The starting design is a 91-residue helical minibinder, modelled against a putative nucleic acid-binding protein that contains a PIN domain. Nothing here was measured in a lab: every structure and every effect is a computed prediction.

Target: MLVLDSSIYASIIVKDEFYEACKELVRQRSATLDLSFAESANVIWKQIYQLKRIPSEEADMRAEMLVKLIKYSKIYISSDFLPDATAIAVKYGITVYDSLFITLAKTLDLKFATTDEKLRKMLGKRELKKIFF

Starting binder: MFDLDKKLSKKEKKEVLELGELYSDIFVESLEDIKNDPSDEKARDFLERMEKVRKEDPDVFEYAVFGSKNKEKIKKLFGEVIEKLKKKRNN

Predicted starting complex, target first:
């Protein structure tokens, strides 16, 4: 079972360069945070508004597909992890958003998957190396 | 055969097809995992997740199981998983 961040679901729905890899990850049992709904939807907005890669008339359909896809995973409540995640965010100099997914993975003793190669490289050299899938 | 054309709009049909193909891949992987490492717990978990899709998105579920690229593979895997679970129980 894997913890998936928002980037995994977003890549599948917008079919970016990580589409096939992320599709493979979602085929397994997965856990995520309720935060994934909003964060992944913001990626759809960027794809339409900033990148113009997706027709704007598909925005509601893509968001609905995103909701359905995320609900296939086991969903945890971000506020339950926030105190520990804030400490981790400060310790490693990362966003609280990223730290929430990392904290979930540590709490569940699960691997964490993300398309964020910069985050993976930054933390892979430190005591969080073993958490990454 | 498989019918998506009832009251669904063009956009709704596109959603059913895309999401249904995705779920068909998920169902194949889940069934292959149970076939290769049989467990009543895995089978119950998969059935619960599959039933959630069926209840919440019946058109998507029906396409995934009966209309997708994986429809014949899913049918075969269900039979194989049932046989694997029976053999485990008899040991």
């Amino acid at each position: 079972m894997l913890v998936l961040d928002s980037s995994i679901y977003a890549s599948i729905i917008v079919k970016d360069e990580f589409y096939e890899a992320c599709k493979e990850l979602v085929r397994q049992r997965s856990a995520t945070l309720d935060l994934s709904f909003a964060e992944s939807a913001n990626v759809i907005w960027k794809q339409i508004y900033q990148l113009k890669r997706i027709p704007s008339e598909e925005a509601d359909m893509r968001a609905e597909m995103l909701v359905k896809l995320i609900k296939y995973s086991k969903i945890y409540i971000s506020s339950d992890f926030l105190p520990d995640a804030t400490a981790i965010a400060v310790k490693y100099g990362i966003t609280v958003y990223d730290s929430l997914f990392i904290t979930l993975a540590k709490t569940l003793d699960l691997k964490f998957a993300t398309t964020d190669e910069k985050l993976r490289k930054m933390l892979g050299k430190r005591e969080l190396k073993k958490i990454f899938f | 055969m498989f019918d998506l054309d009832k009251k669904l709009s063009k956009k709704e049909k596109k959603e059913v097809l895309e999401l249904g193909e995705l779920y068909s891949d998920i169902f194949v992987e889940s069934l292959e995992d149970i076939k290769n490492d049989p467990s009543d717990e895995k089978a119950r978990d998969f059935l619960e997740r599959m039933e959630k899709v069926r209840k919440e998105d019946p058109d998507v579920f029906e396409y995934a199981v009966f209309g997708s690229k994986n429809k014949e593979k899913i049918k075969k895997l269900f039979g194989e998983v049932i046989e694997k679970l029976k053999k485990k129980r008899n040991n």

The binder lays its first helix across the target. At one end, its K11, K14, E15 and E18 form salt bridges around the target's M61 and M65. Farther along, its L22, Y23 and I26 meet a greasier patch that includes the target's I12, V26, L69 and Y72. The second helix and a following loop reach the target's R29, K68, K71 and Y72. Below, residues belong to the binder unless assigned to the target, and each mutant is built on and compared with the best design so far, initially this one.

Q: Are K11D and R49M likely to reinforce the interaction with the target?

A: No, they likely undermine it, and the mutant has no reliable pose. K11 pairs with target D60 and hydrogen-bonds to the backbone of target E57, so aspartate probably brings repulsion. R49M removes a positive charge near target R29, but its own effect cannot be separated.

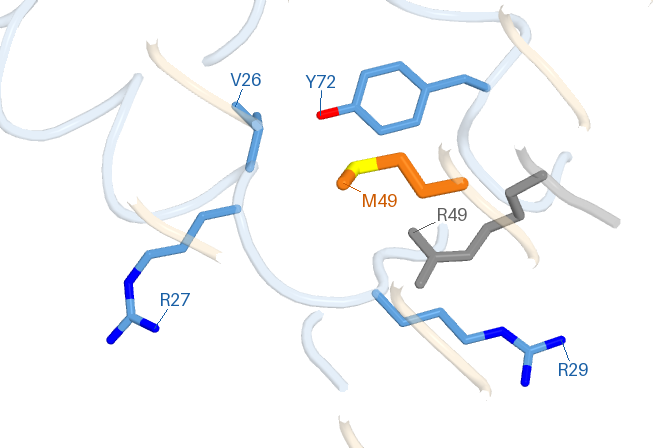
R49M near target R29 and Y72, with the old side chain gray, the new one orange and target residues blue. These views use one predicted model apiece and draw its polar contacts as dashes; the discussion ignores those that don't recur across predictions.

Q: If the binder carried D25P and I26N, would its binding get stronger?

A: No, it is predicted to weaken sharply. D25 has a salt bridge to target K23, and I26 rests against target V26 and Y72. No dependable complex emerges, plausibly because proline disrupts the helix while asparagine puts a polar group on a hydrophobic patch.

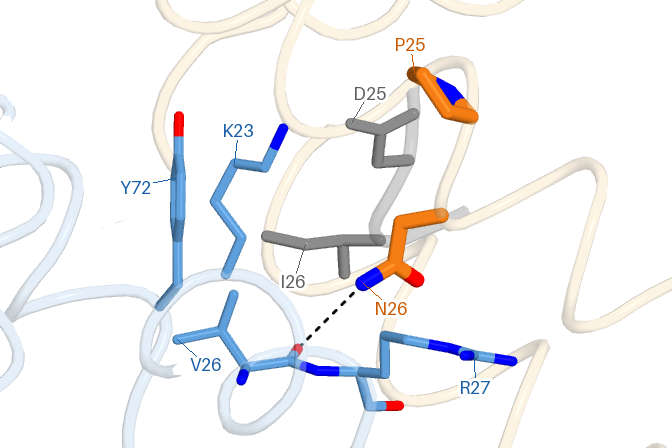
D25P and I26N beside target K23, V26, R27 and Y72.

Q: Are K11L and R49Y positive, negative or null for affinity?

A: Negative, most likely, with the binder's placement left uncertain. Leucine might still cover target M61 but cannot pair with target D60. Tyrosine replaces an arginine lying against target Y72, so either change could be responsible.

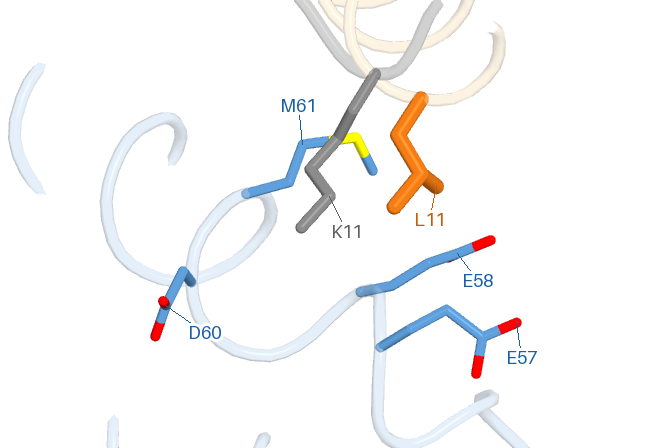
K11L among target E57, E58, D60 and M61.

Q: Is binding worse or better with K14I and E18D?

A: Worse, by prediction. I14 still touches target M61 but gives up the salt bridge to target E58. D18 keeps target K15 and M65 yet loses target R62, probably because it is shorter. D25 also parts from target K23, and the lost charge pairs seem to outweigh some new packing elsewhere.

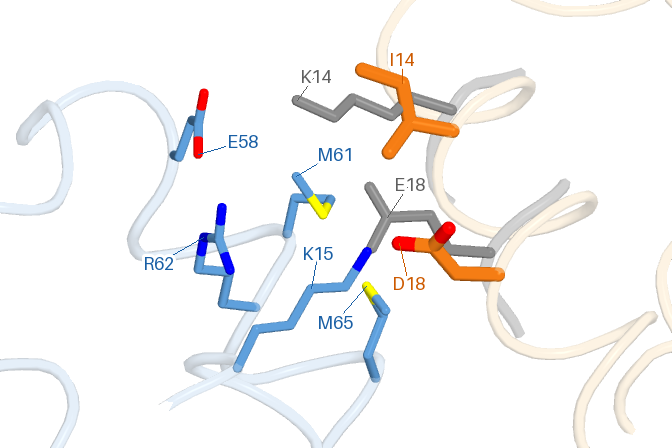
K14I and E18D facing target K15, E58, M61, R62 and M65.

Q: Can a mutant with K14Y, I26P, E29Q and D57S out-bind the best design so far?

A: No, it is expected to fall far short, and it finds no convincing position. It removes the charges that pair K14 with target E58 and D57 with target K68, and neutralizes E29 beside target R27. Proline at 26 may also distort the helix where it meets target Y72.

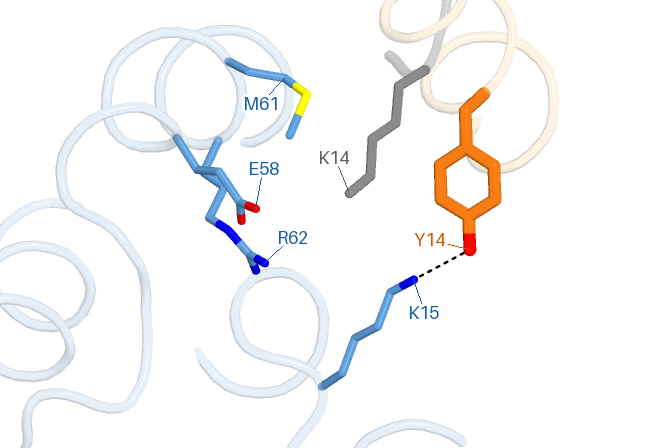
K14Y near target K15, E58, M61 and R62.

Q: Are K11H, L19W, L22F and I26V likely to strengthen the interaction?

A: No, they likely undermine it badly, leaving no trustworthy pose. Histidine is a poor substitute for lysine beside target D60. Large rings replace the leucines touching target K68 and target I12, K23 and L69, while valine shortens position 26. Crowding and lost contact are both possible.

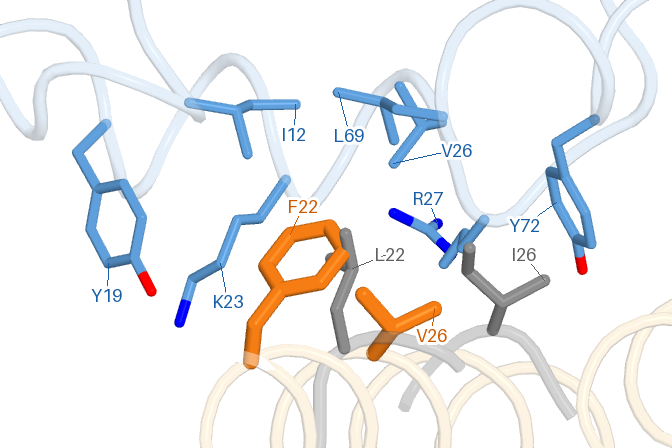
L22F and I26V against target I12, K23, V26, L69 and Y72.

Q: With E15Q, E18T, L22M and D57E, would the binder hold on more tightly?

A: No, its predicted binding drops steeply and its pose is unresolved. The mutant removes the charges linking E15 to target K68 and E18 to target K15 and R62. It also reshapes the hydrophobic contact at 22 and lengthens the acid at 57. No single change can be blamed.

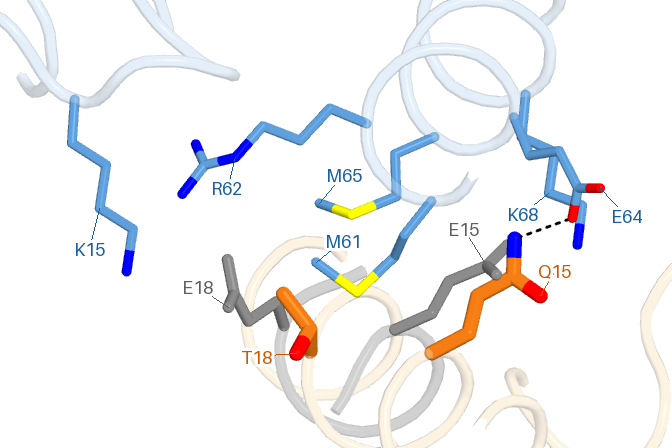
E15Q and E18T near target K15, R62, E64, M65 and K68.

Q: How do Y23H and F27I rate for affinity: positive, negative or null?

A: Null, most likely. H23 stays against target Y72 but loses tyrosine's hydrogen bond to the backbone of target K68. F27 only grazes target Y72, and I27 has no lasting contact. The binder shifts, and new contacts with target M65, V26 and R27 may offset losses, including the bridge to target R62.

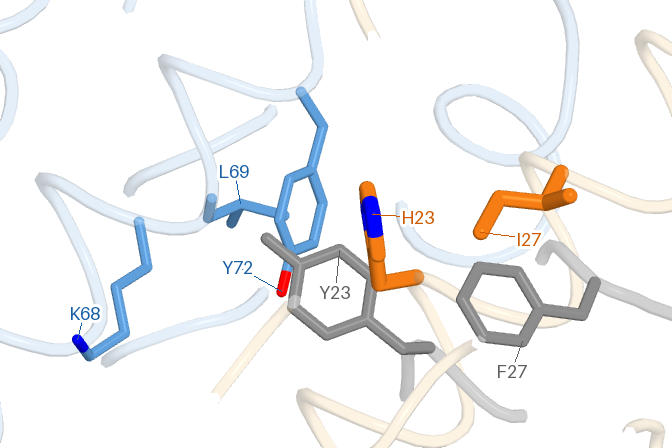
Y23H and F27I beside target K68, L69 and Y72.

Q: Do E18K, D25N, I26F and R49K make binding worse or better?

A: Much worse, in a prediction that cannot place the binder firmly. E18K puts a positive charge opposite target K15 and R62, and D25N removes the partner of target K23, both plausible costs. The changes at 26 and 49 also alter two contacts with target Y72.

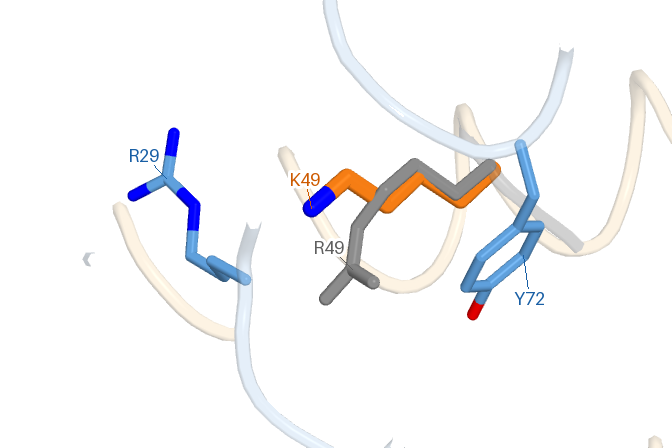
R49K near target R29 and Y72, with the mutant laid onto the earlier design's pose.

Q: Can the L22F, S30G mutant out-bind the best design so far?

A: No, it is predicted to fall short, with no settled pose. Phenylalanine may fit poorly where leucine nestles among target I12, K23 and L69. S30 merely brushes target R27 and Y72, but glycine could loosen the helix.

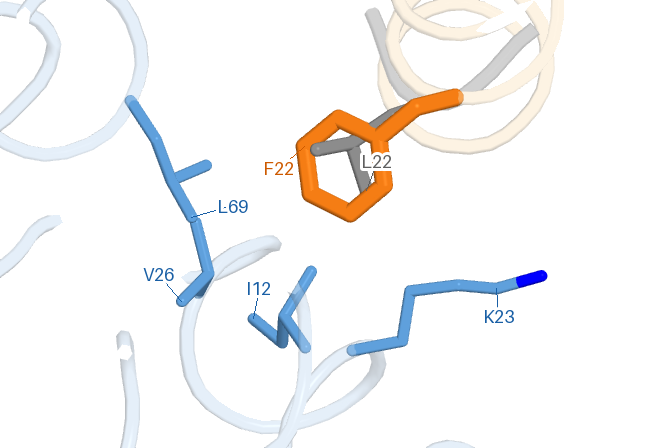
L22F among target I12, K23, V26 and L69.

Q: Is the interaction likely to be reinforced by L19Y and R49Y?

A: No, it is likely undermined, and the docking becomes uncertain. L19 leans on target K68 and R49 on target Y72. Rigid rings may suit these spots less well than the original aliphatic chains, though neither change is tested alone.

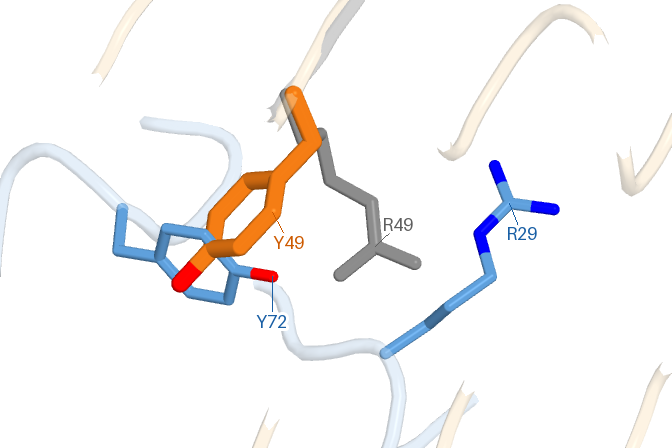
R49Y near target R29 and Y72, with the mutant overlaid on the earlier design's pose.

Q: If the binder carried E18V and I26V, would it bind more strongly?

A: No, it is expected to weaken greatly, and no credible complex forms. Valine at 18 cannot bridge to target K15 or R62, and at 26 it offers less surface to target V26 and Y72. Valine also favors helices only weakly, which may add to the cost.

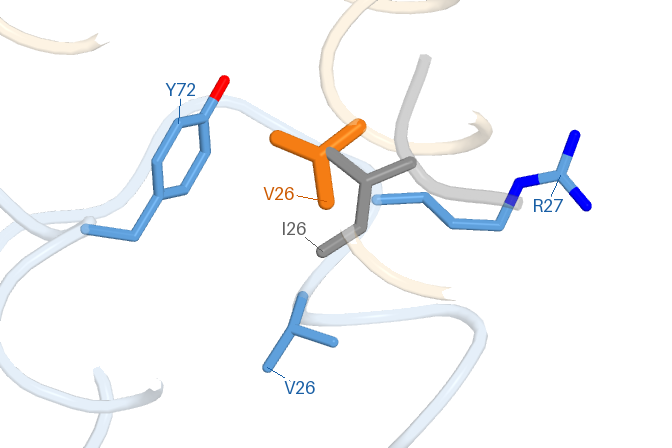
I26V beside target V26, R27 and Y72.

Q: Are Y23F and D57K positive, negative or null for affinity?

A: Negative, most likely. F23 keeps its contact with target Y72 but loses the backbone hydrogen bond to target K68. K57 finds a salt bridge to target E64, yet now faces target K68 with a like charge. Since the Y23H mutant loses the same hydrogen bond and ties, the charge reversal is a reasonable suspect.

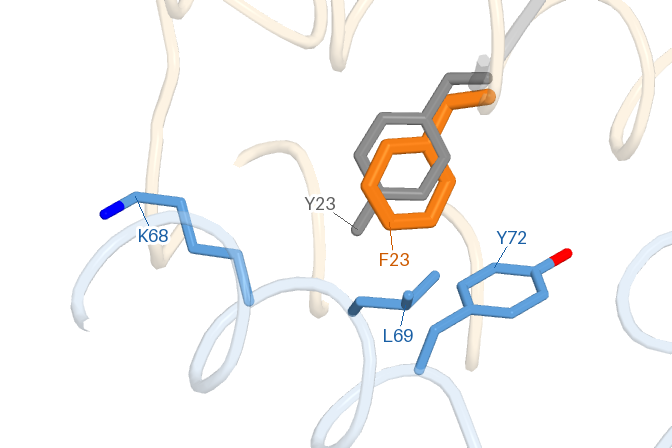
Y23F beside target K68, L69 and Y72.

Q: Is binding worse or better with K11Q and E15D?

A: Worse, as modelled, and the pose is in doubt. Glutamine cannot keep lysine's salt bridge to target D60. Aspartate retains the negative charge near target E64 but may be too short to cover target M61 and M65 or reach target K68.

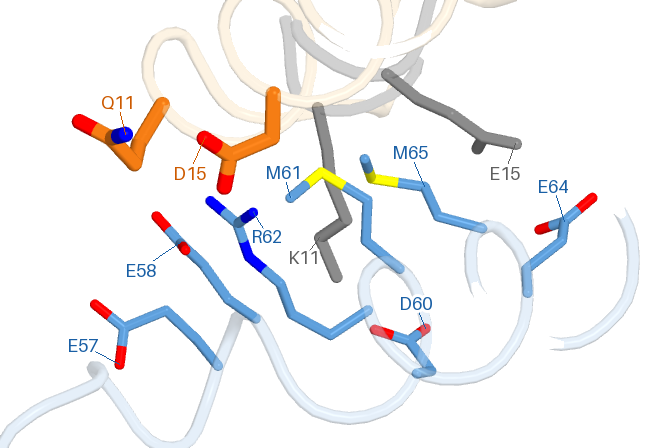
K11Q and E15D near target D60, M61, E64 and M65, with the mutant laid onto the earlier design's pose.

Q: Can a mutant with E15Q and I26L out-bind the best design so far?

A: Yes, it is predicted to, and both changes are carried forward. Q15 still covers target M61 and M65. It gives up the salt bridge to target K68 but replaces a like-charge encounter with target E64 by a hydrogen bond. L26 keeps target V26 and Y72 and adds target K23. Either could help; E15Q's earlier poor showing comes with three other changes.

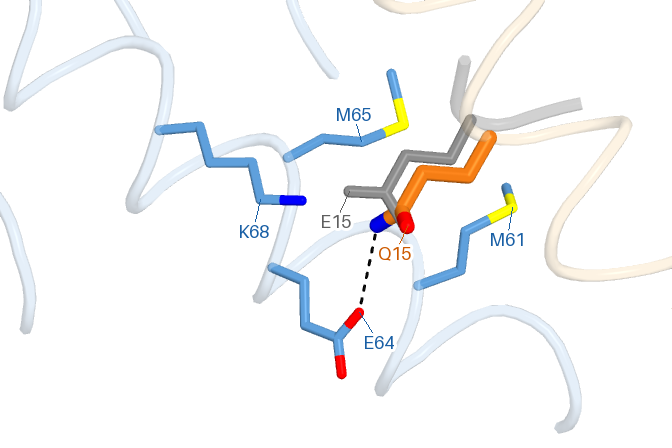
E15Q among target M61, E64, M65 and K68.

Q: Are F27Y and L47F likely to reinforce the interaction?

A: Yes, likely by a wide margin, and this becomes the best design so far. Y27 lies against target Y72, as F27 does by this stage, and position 47 has no steady target contact either way. Elsewhere, Q15 gains a hydrogen bond to target K68 and L19 reaches target M65, while E18 loses target K15 and other packing slips. These contacts do not explain so large a gain.

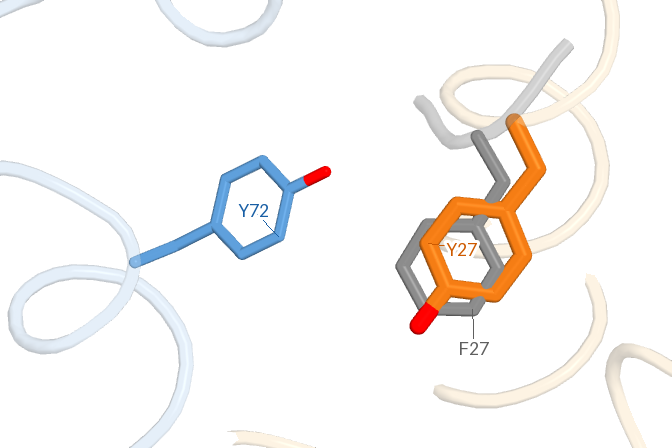
F27Y next to target Y72.

Q: If the binder carried V16L, E29L, D40I and R89E, would its binding get stronger?

A: Yes, it is expected to, and all four changes are kept. Only position 29 touches the target consistently: glutamate meets target R27, whereas leucine meets both target K23 and R27, probably along their hydrocarbon stems. D33 also gains target R27, while Q15 loses its bond to target K68. The other three changes could contribute indirectly.

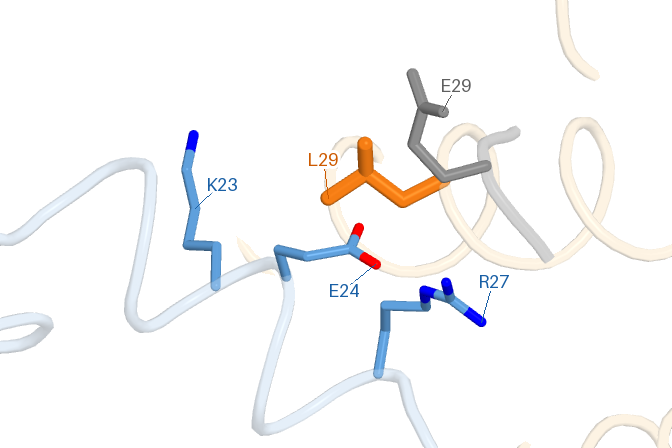
E29L beside target K23, E24 and R27.

Q: How do Y23F and L29F rate for affinity?

A: Strongly negative, most likely. F23 still touches target Y72, and F29 adds target E24 to leucine's contacts. However, L26 loses target R27, E41 loses target R29, and R49 loses a hydrogen bond to the backbone of target V26. The larger ring may push these neighbors apart, though Y23F, now in two weaker mutants, may share the blame.

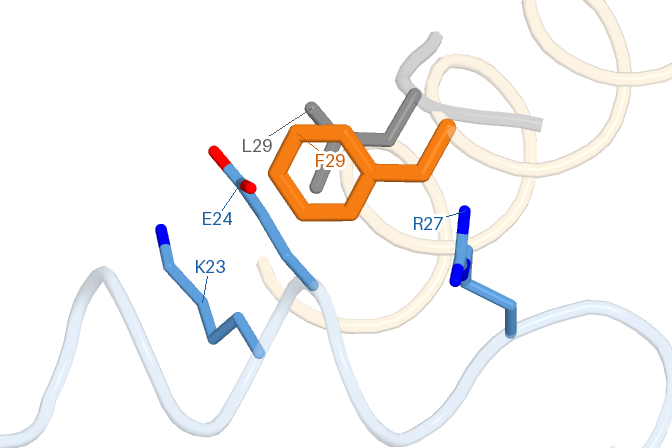
L29F against target K23, E24 and R27.

Q: Is binding worse or better with L26E and Y27E?

A: Far worse, by prediction, with no well-defined pose. L26 sits against target K23, R27 and Y72, and Y27 against that same target tyrosine. Despite the positive charges nearby, two glutamates probably cannot replace this hydrophobic cover.

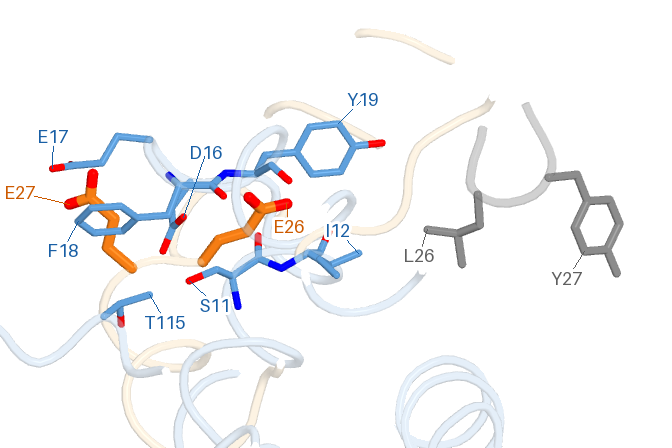
L26E and Y27E, with the mutant laid onto the earlier design's pose and target I12, D16, E17, F18 and Y19 drawn.

The best design overall carries E15Q, V16L, I26L, F27Y, E29L, D40I, L47F and R89E. It is predicted to bind far better than the start, with a confidently modelled interface.

Final binder: MFDLDKKLSKKEKKQLLELGELYSDLYVLSLEDIKNDPSIEKARDFFERMEKVRKEDPDVFEYAVFGSKNKEKIKKLFGEVIEKLKKKENN

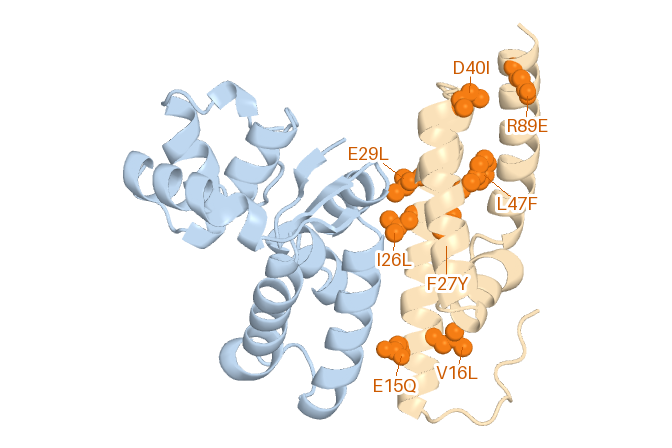
The final complex, with the target pale blue, the binder pale orange and side chains that differ from the start as orange spheres.

The predictions favor a binder whose first helix combines matched charges with hydrophobic cover, although changes always come in groups, so each preference is an inference. K11 and K14 suit target D60 and E58, while E18, D25 and D57 suit target R62, K23 and K68. Neutral glutamine at 15 fits beside target E64 and over target M61 and M65. Leucines at 19, 22, 26 and 29 cover the target's hydrophobic patch and the stems of its basic residues. Tyrosines at 23 and 27 flank target Y72, as does R49, which also hydrogen-bonds to the target's backbone in the final design.

The predictions disfavor removing or reversing the paired charges, shortening the side chains at 15 and 18, and placing proline or glycine in the first helix. They also argue against bulky rings at 19, 22 and 29, and against polar or acidic residues at 26.